# Substitutions in a minibinder against a four helix bundle protein

The target was a four helix bundle protein from the FCB group.

Target sequence: MHQFEKLKIWQKAMDITESVYRVCTDLPQEEKFNLTSQMKRCSVSIPSNSAEGSGRNSKNEFAHFLAIANGSTFELITQLMISKRLKLIDDLKITPIINELVEVSNMNFALQKTLKNQ

Starting binder sequence: KKKKKKKTKKKAKKAVKKFRKAIKLDEKGMSEEAVDAFNEAIDLLQEVMGDPELALDLNDLYNEAMRN

The two are predicted to dock like this:
């Protein structure tokens, strides 16, 4: 599939990446090489692996890259919760991003199951 | 409440069918049609998850829908 840019699951992952980059500006400078770098890397991983999987010719490979992307969603949720518990980012900014991550994770998991059971 | 729950289960079944269709279209090299079917399935799943009264675990609902 060569038109991954038109896939809504990819577009939603891109929106999450943008939201994460915006909230990372709230993190203190001391986190530049800790939470900031880790959260940005995890957020980029979600759409990157979704796009790579969509370009594969195998259902199993597609499901594999979707599984990698979902691992990044759970890692990013954890990092956002750390930021919340340490009061580094406002709950009002964190909650919508976590909700979007949960939603995309569920869509991703549904697609993985269908790819594996077709 | 029962009527809405039944409608949500129907949407989950339709989402399963759309993902299956999308995968088959993709295997045939029908990329534009596959994208459309993938996106229809995503829209249906988003509608299912957007129902606050049916705080059902999407995974359980989707698994039930796939058993057909």
């Amino acid at each position: 599939m060569h038109q991954f840019e038109k896939l809504k699951i990819w577009q939603k992952a891109m929106d999450i990446t943008e939201s994460v980059y915006r909230v990372c500006t709230d993190l203190p400078q001391e986190e530049k090489f800790n939470l900031t770098s880790q959260m940005k890397r995890c957020s980029v991983s979600i759409p990157s692996n979704s796009a790579e999987g969509s370009g594969r010719n195998s259902k199993n490979e597609f499901a594999h890259f979707l599984a990698i992307a979902n691992g990044s969603t759970f890692e990013l949720i954890t990092q956002l919760m750390i930021s919340k518990r340490l009061k580094l980012i406002d709950d009002l900014k964190i909650t919508p991003i976590i909700n979007e991550l949960v939603e995309v994770s569920n869509m991703n998991f549904a697609l993985q199951k269908t790819l594996k059971n077709q | 409440k029962k009527k809405k729950k039944k409608k949500t289960k129907k949407k989950a079944k339709k989402a399963v069918k759309k993902f299956r269709k999308a995968i088959k279209l993709d295997e045939k090299g029908m990329s534009e049609e596959a994208v459309d079917a993938f996106n229809e399935a995503i829209d249906l799943l988003q509608e299912v998850m957007g129902d606050p009264e049916l705080a059902l675990d999407l995974n359980d609902l989707y698994n039930e829908a796939m058993r057909n």

All structures and binding effects were computed rather than measured, and may be mistaken.

## Helix 2 and the edges of the interface

In the first trial, I42F+L45V, predicted binding was lower than for the starting design, which remained the template. Both positions lay in binder helix 2. Phe42 kept the contacts of Ile42 with target Ile9 and Met107 and also reached Leu111, while Val45 moved from Met107 to Asn106 and Ala110. Binder Gln46 traded its hydrogen bond to target Lys12 for one to Glu103. The redistributed bulk may have disturbed the fit around Met107.

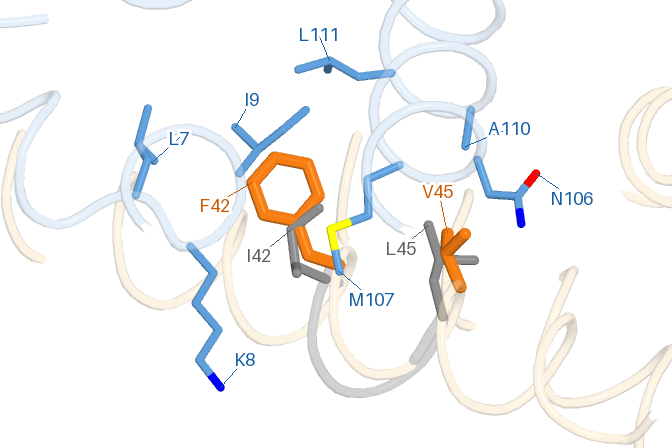
I42F+L45V near target Ile9, Met107 and Leu111, with old side chains in gray, new ones in orange and target residues in blue. The close-ups each come from a single predicted structure, whose polar contacts are dashed; only those that persist from model to model count as bonds in the text.

The E27D+L45V+M66L variant was predicted to be a greatly impaired binder. In helix 1, the shorter Asp27 kept the salt bridge to target Lys59 but stopped packing against it. Val45 stayed on target Met107, and Leu66, in helix 3, added Thr114 to the contacts Met66 had made with Lys113 and Asn117. Binder Gln46 again lost target Lys12, suggesting that the shared L45V unsettled its neighbour.

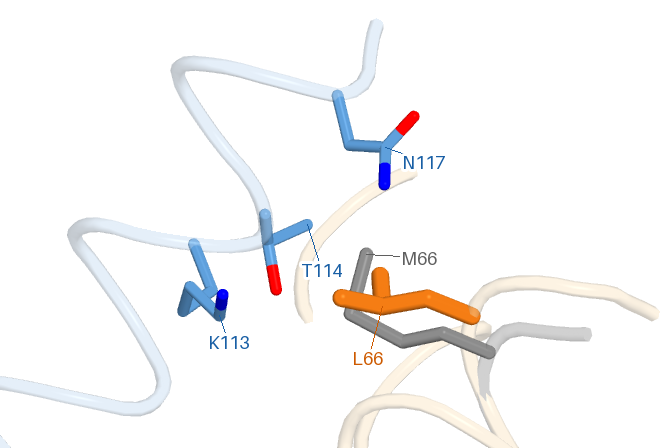
M66L beside target Lys113, Thr114 and Asn117.

For R20M+N63Q, the predicted effect was strongly detrimental. Met20, in helix 1, rested against target Gln118, which Arg20 had only grazed. In helix 3, Asn63 had packed against and hydrogen-bonded to target Lys113, whereas Gln63 found no stable partner. Contact with that lysine may have been worth more than added packing at the target's terminus.

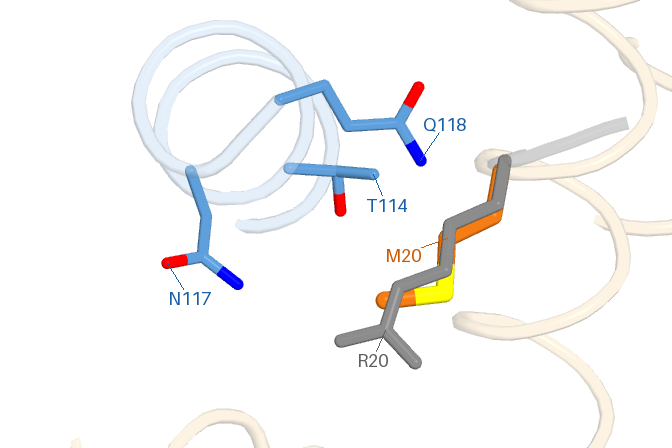
R20M near target Thr114, Asn117 and Gln118.

## Helix 3 and the hydrophobic centre

With N59Q+N63E+M66L, predicted binding was higher, and this variant became the template. Gln59 retained target Phe109 and gained a hydrogen bond to Asn106. Glu63 replaced the hydrogen bond to target Lys113 with a salt bridge and also touched Phe109. Leu66 kept target Lys113 and exchanged Asn117 for Thr114. Longer polar side chains and a complementary charge plausibly seated helix 3 better, although no single substitution could be credited.

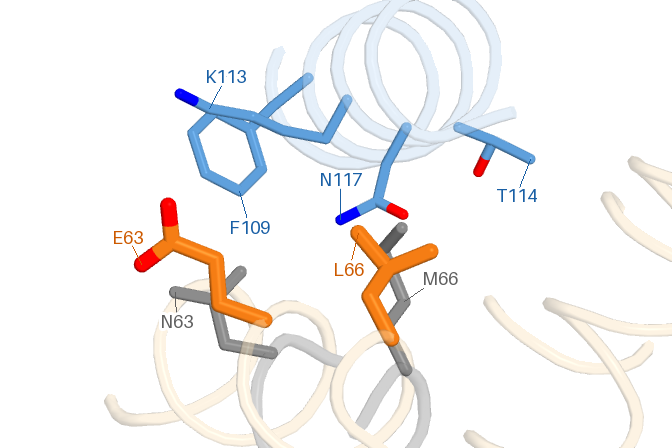
M66L and N63E against target Phe109, Lys113, Thr114 and Asn117.

The F19Y+Q59N+L66E variant was modelled as a much poorer binder, and no reliable pose emerged. In the template, Phe19 of helix 1 lay against target Ala110, Leu111 and Thr114, a largely nonpolar patch that might not accommodate a tyrosine hydroxyl. The other substitutions shortened the side chain bonded to target Asn106 and put a charge where leucine had packed.

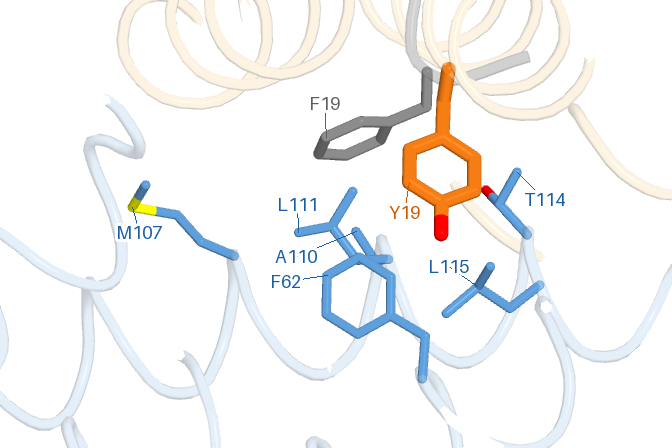
F19Y among target Ala110, Leu111, Thr114 and Leu115.

The computed verdict on F19Y+Y62R was strongly unfavorable, again without a dependable pose. Binder Tyr62 had covered target Ala110 and hydrogen-bonded to Thr114. Arginine would remove that ring and bring a positive charge near target Lys113. The recurrence of F19Y cast suspicion on the added hydroxyl, but it was never tested alone.

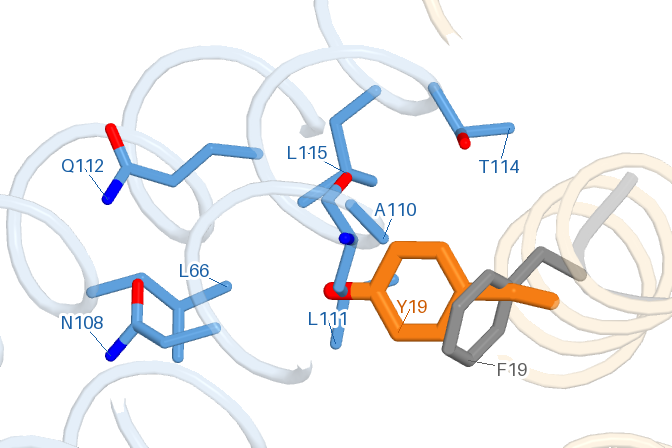
F19Y near target Ala110, Leu111 and Thr114, with the variant laid onto the template's pose.

For F38I+I42F+L45V, predicted binding was far lower. In helix 2, Phe38 had spanned target Leu7 and Leu111, but Ile38 reached only Leu7. Phe42 picked up target Leu111, Val45 shifted from Met107 to Asn106 and Ala110, and Gln46 lost Lys12, all as in the first trial. A ring at binder position 42 apparently could not replace one at 38, though the different templates limited the comparison.

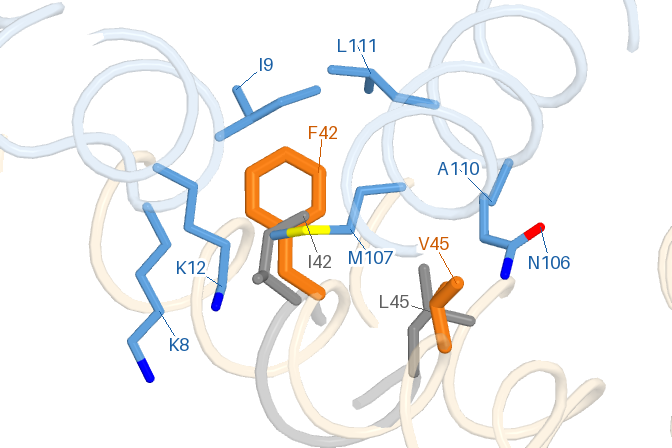
I42F+L45V near target Ile9, Met107, Ala110 and Leu111.

The I23L+D43Y+A55G variant was predicted to be severely impaired and could not be placed with confidence. Ile23, in helix 1, had fitted among target Lys59, Thr114, Leu115 and Gln118, where leucine's different branching might fit less well. Tyrosine could not reproduce the salt bridge from Asp43, in helix 2, to target Lys8. Ala55 had scarcely met the target, but glycine may have loosened helix 3.

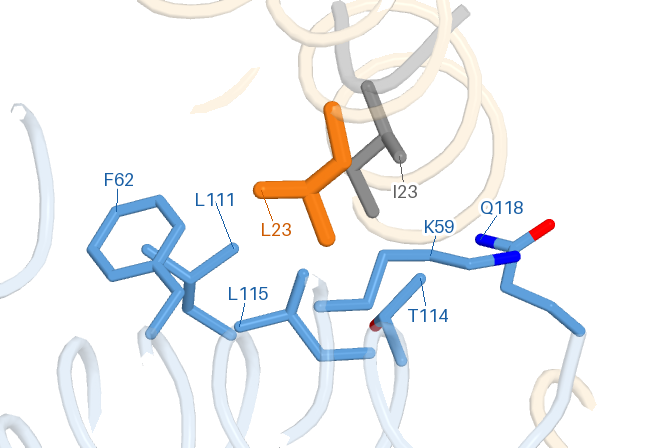
I23L near target Lys59, Thr114, Leu115 and Gln118, with the variant superimposed on the template's pose.

The Q46D+L66S pair was judged strongly detrimental to predicted binding. Gln46 had hydrogen-bonded to both target Lys12 and Glu103. Asp46 still touched Met107 but lost those bonds and placed its negative charge close to Glu103, a likely repulsion. The small Ser66 no longer held target Lys113 or Thr114, and binder Gln59 lost its bond to Asn106.

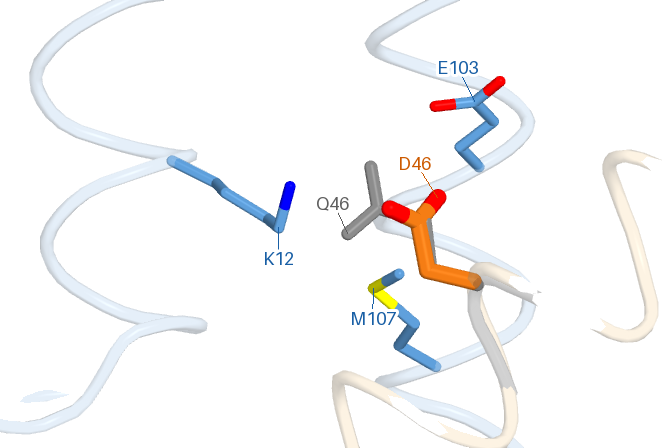
Q46D among target Lys12, Glu103 and Met107.

For S31R+L45T+A55G, computed binding fell sharply. Ser31, in helix 2, had packed against target Gln3, whereas Arg31 only brushed Gln3 and the stretch from Ser54 to Asn57. The smaller, polar Thr45 hardly reached target Met107, and Gly55 had no lasting contact. Binder Met49 also came away from Met107, and the bonds to target Lys12 and Asn106 disappeared, consistent with a loosened centre.

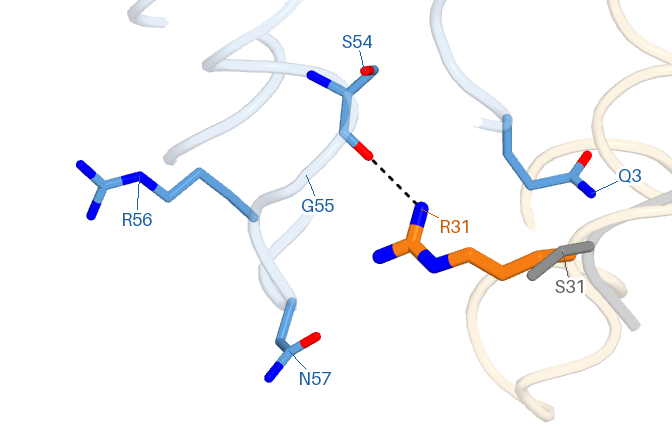
S31R near target Gln3 and Ser54 to Asn57.

The F19S+I42V+L66Y variant was expected to bind much more weakly, and its pose was unresolved. Serine and valine removed nonpolar bulk that had covered target Ala110 and Leu111, and Ile9 and Met107, respectively. Tyrosine put a large ring where leucine had met target Lys113 and Thr114. Underfilling of the centre was a plausible cause.

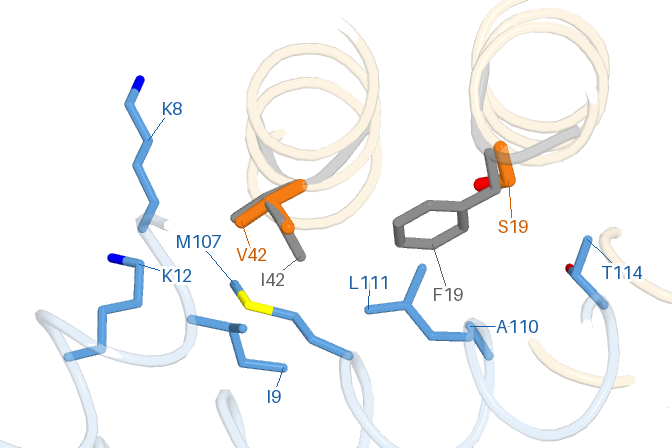
I42V and F19S near target Ile9, Met107, Ala110 and Leu111.

For Y62H+L66F, the modelled effect was heavily detrimental. Neither His62 nor Phe66 kept a persistent target contact, so the packing on target Ala110, Lys113 and Thr114 and the tyrosine's hydrogen bond were gone. Binder Gln59 lost its bond to Asn106 and Glu63 left Phe109, suggesting that helix 3 had lost its seat.

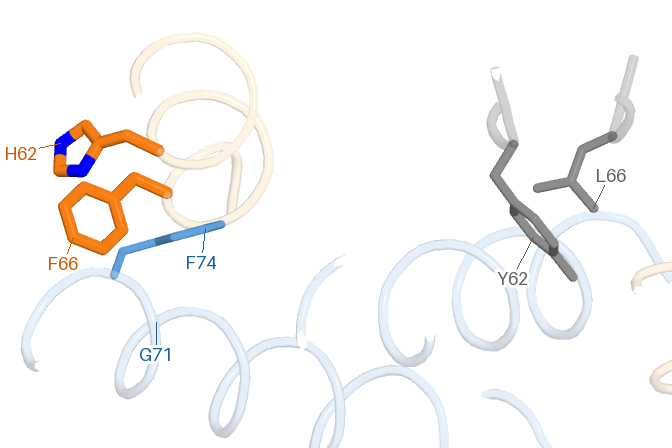
L66F and Y62H with target Gly71 and Phe74, the template being laid onto the new pose.

With L45A+Q46D+Q59W, predicted binding was far lower, and no trustworthy complex was obtained. Alanine presumably left target Met107 less covered than leucine had, while aspartate again risked repulsion from Glu103. Tryptophan replaced the glutamine that had bonded to target Asn106 and may have been too bulky beside Phe109.

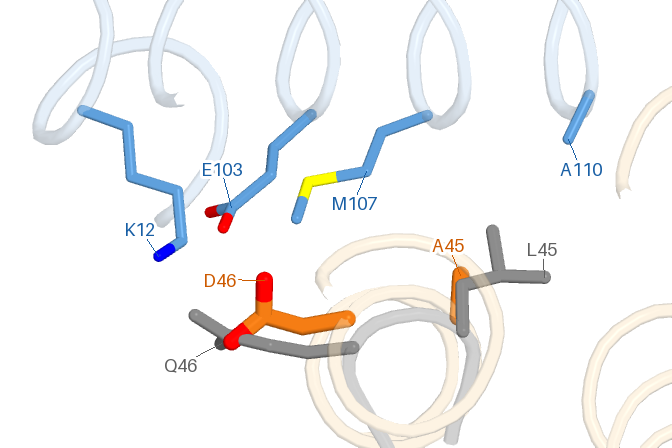
Q46D and L45A near target Lys12, Glu103, Met107 and Ala110.

## The target's N-terminus and C-terminal helix

The S31E+G50K variant was predicted to be an improved binder and was carried forward as the template. Ser31 had touched only target Gln3. Glu31 packed against Met1 and His2 and hydrogen-bonded to His2 and to the backbone of His2 and Gln3. Binder Asp26, Val35 and Phe38 also gained contact with Met1, as though the target's N-terminal loop had been pinned down. Lys50, like Gly50, had no regular target partner, but it could have contributed by stabilizing helix 2.

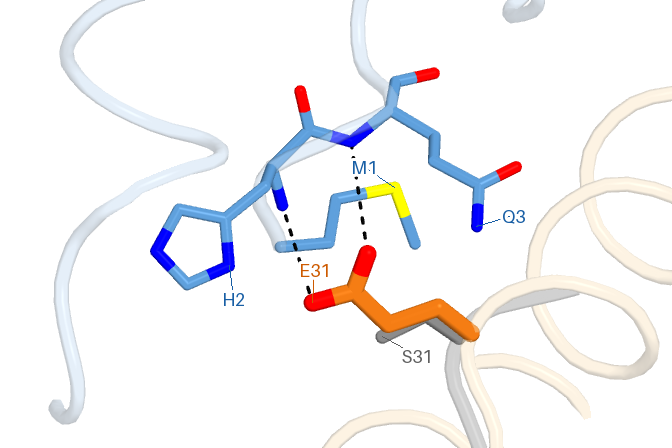
S31E beside target Met1, His2 and Gln3.

The predicted verdict on F19L+F38Q+D43E was strongly detrimental. Leu19 kept the same target partners as Phe19, and Glu43 preserved the salt bridge to target Lys8. Gln38, however, retained only target Leu7, losing Met1 and Leu111, and binder Asp26 and Glu31 also released Met1. The contacts pointed mainly to the loss of the Phe38 ring, without clearing the other substitutions.

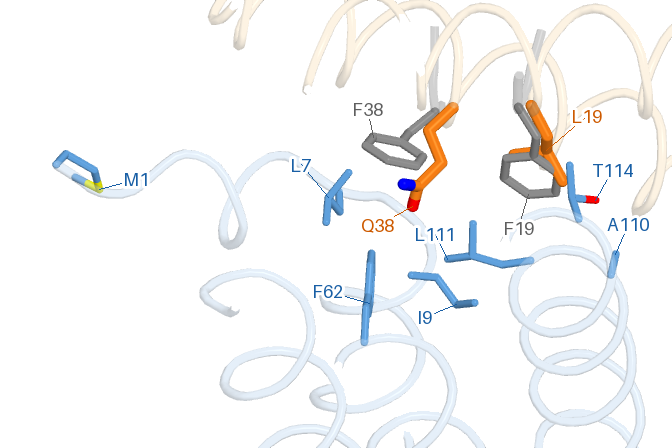
F19L and F38Q near target Met1, Leu7, Ala110 and Leu111.

For E32Q+Q59M+E63D, predicted binding held about steady, and the template was retained. Gln32, in helix 2, hydrogen-bonded to target Lys6, whereas Glu32 had only skimmed Gln3. Met59 gave up the bond to target Asn106 but packed against Asn106, Phe109 and Ala110. Asp63 left Phe109 while keeping the salt bridge to target Lys113. Gains and losses may have balanced.

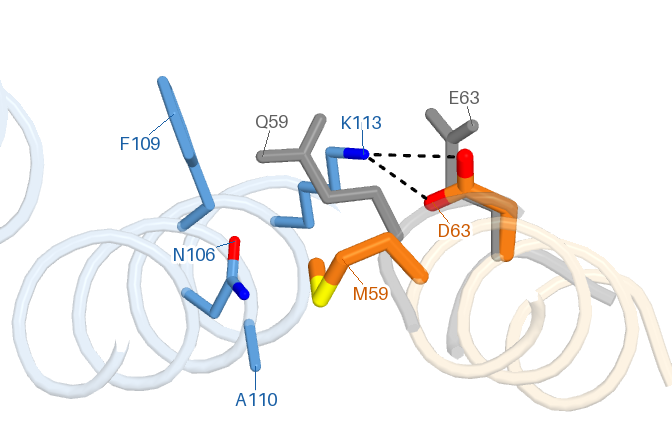
Q59M and E63D along target Asn106, Phe109, Ala110 and Lys113.

The L45M+A55N+L66N variant was modelled as a greatly weakened binder. Met45 spread from target Met107 to Asn106 and Ala110, and Asn55 made no sustained contact. Asn66 kept target Lys113 but hydrogen-bonded to Thr114 instead of packing against it. Binder Gln59 lost its bond to Asn106, and Glu31 its bond to the Gln3 backbone. The new contacts apparently did not compensate for these losses.

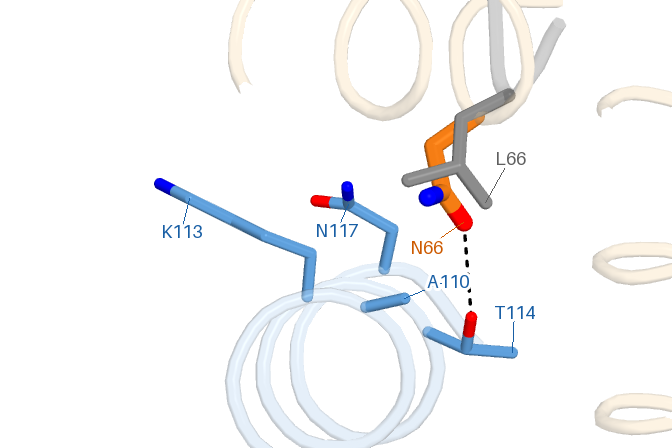
L66N near target Lys113, Thr114 and Asn117.

For F19V+L66F, the computed effect was strongly adverse. Val19 held target Leu111 and Thr114 but no longer reached Ala110, while Phe66 kept the leucine's partners, Lys113 and Thr114. Binder Ile42 and Leu45 gained contacts with Leu111 and Ala110, respectively, perhaps adjusting to the space left by the ring. The modest contact changes did not account for the size of the drop.

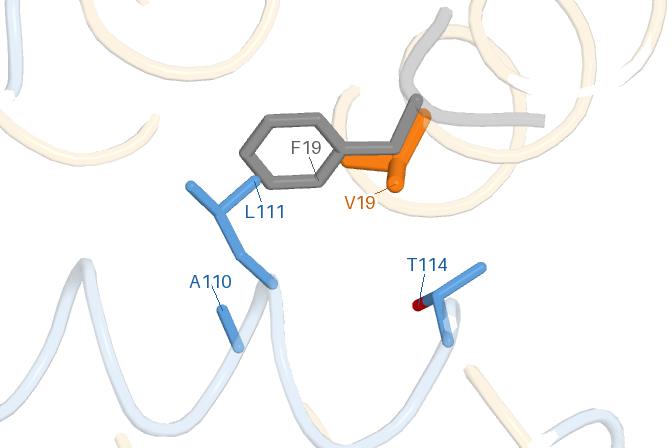
F19V against target Ala110, Leu111 and Thr114.

With D26V+E27W, predicted binding was lower. In helix 1, Val26 lost the contact that Asp26 had made with target Met1. Trp27 lay against target Asn57, Ser58 and Lys59, where Glu27 had only grazed Lys59. Binder Glu31 shifted toward Gln3, losing its packing on Met1 and His2 and its bond to the His2 backbone. The weakened hold on the N-terminus probably outweighed the new packing.

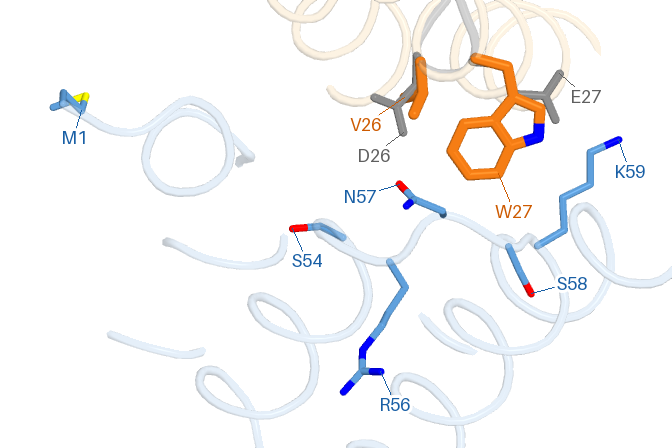
E27W and D26V near target Met1, Asn57, Ser58 and Lys59.

## The interface as a whole

The best design carried S31E+G50K+N59Q+N63E+M66L. It had a confidently modelled interface and was predicted to bind better than the starting design.

Final binder sequence: KKKKKKKTKKKAKKAVKKFRKAIKLDEKGMEEEAVDAFNEAIDLLQEVMKDPELALDLQDLYEEALRN

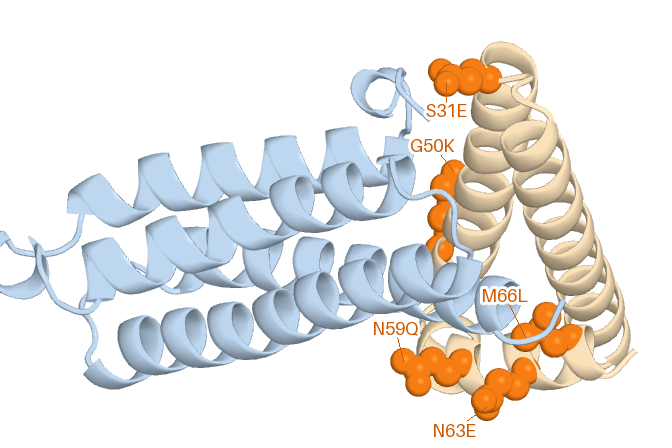
The final complex, with the target in pale blue, the binder in pale orange and side chains that differ from the start as orange spheres.

Because substitutions were always combined, preferences at single positions remained inferences. The predictions favored a nonpolar centre of binder Phe19, Ile23, Phe38, Ile42 and Leu45 over target Leu7, Ile9, Met107, Ala110, Leu111 and Leu115. Every variant that altered these positions fared worse, even with conservative replacements.

In helix 3, the predictions favored Tyr62 against target Ala110 and Thr114, an acidic residue at 63 facing Lys113, and leucine at 66 over polar or aromatic alternatives. Position 59 appeared to accept glutamine or methionine against target Asn106 and Phe109. In helix 2, they favored an acidic residue at 43 for target Lys8, neutral Gln46 between Lys12 and Glu103, and Glu31 at the target's N-terminus, supported by Asp26 from helix 1.

The models argued against shrinking the central side chains or making them polar, placing aspartate beside target Glu103, introducing glycine at binder position 55, and trading established contacts for extra packing at the rim.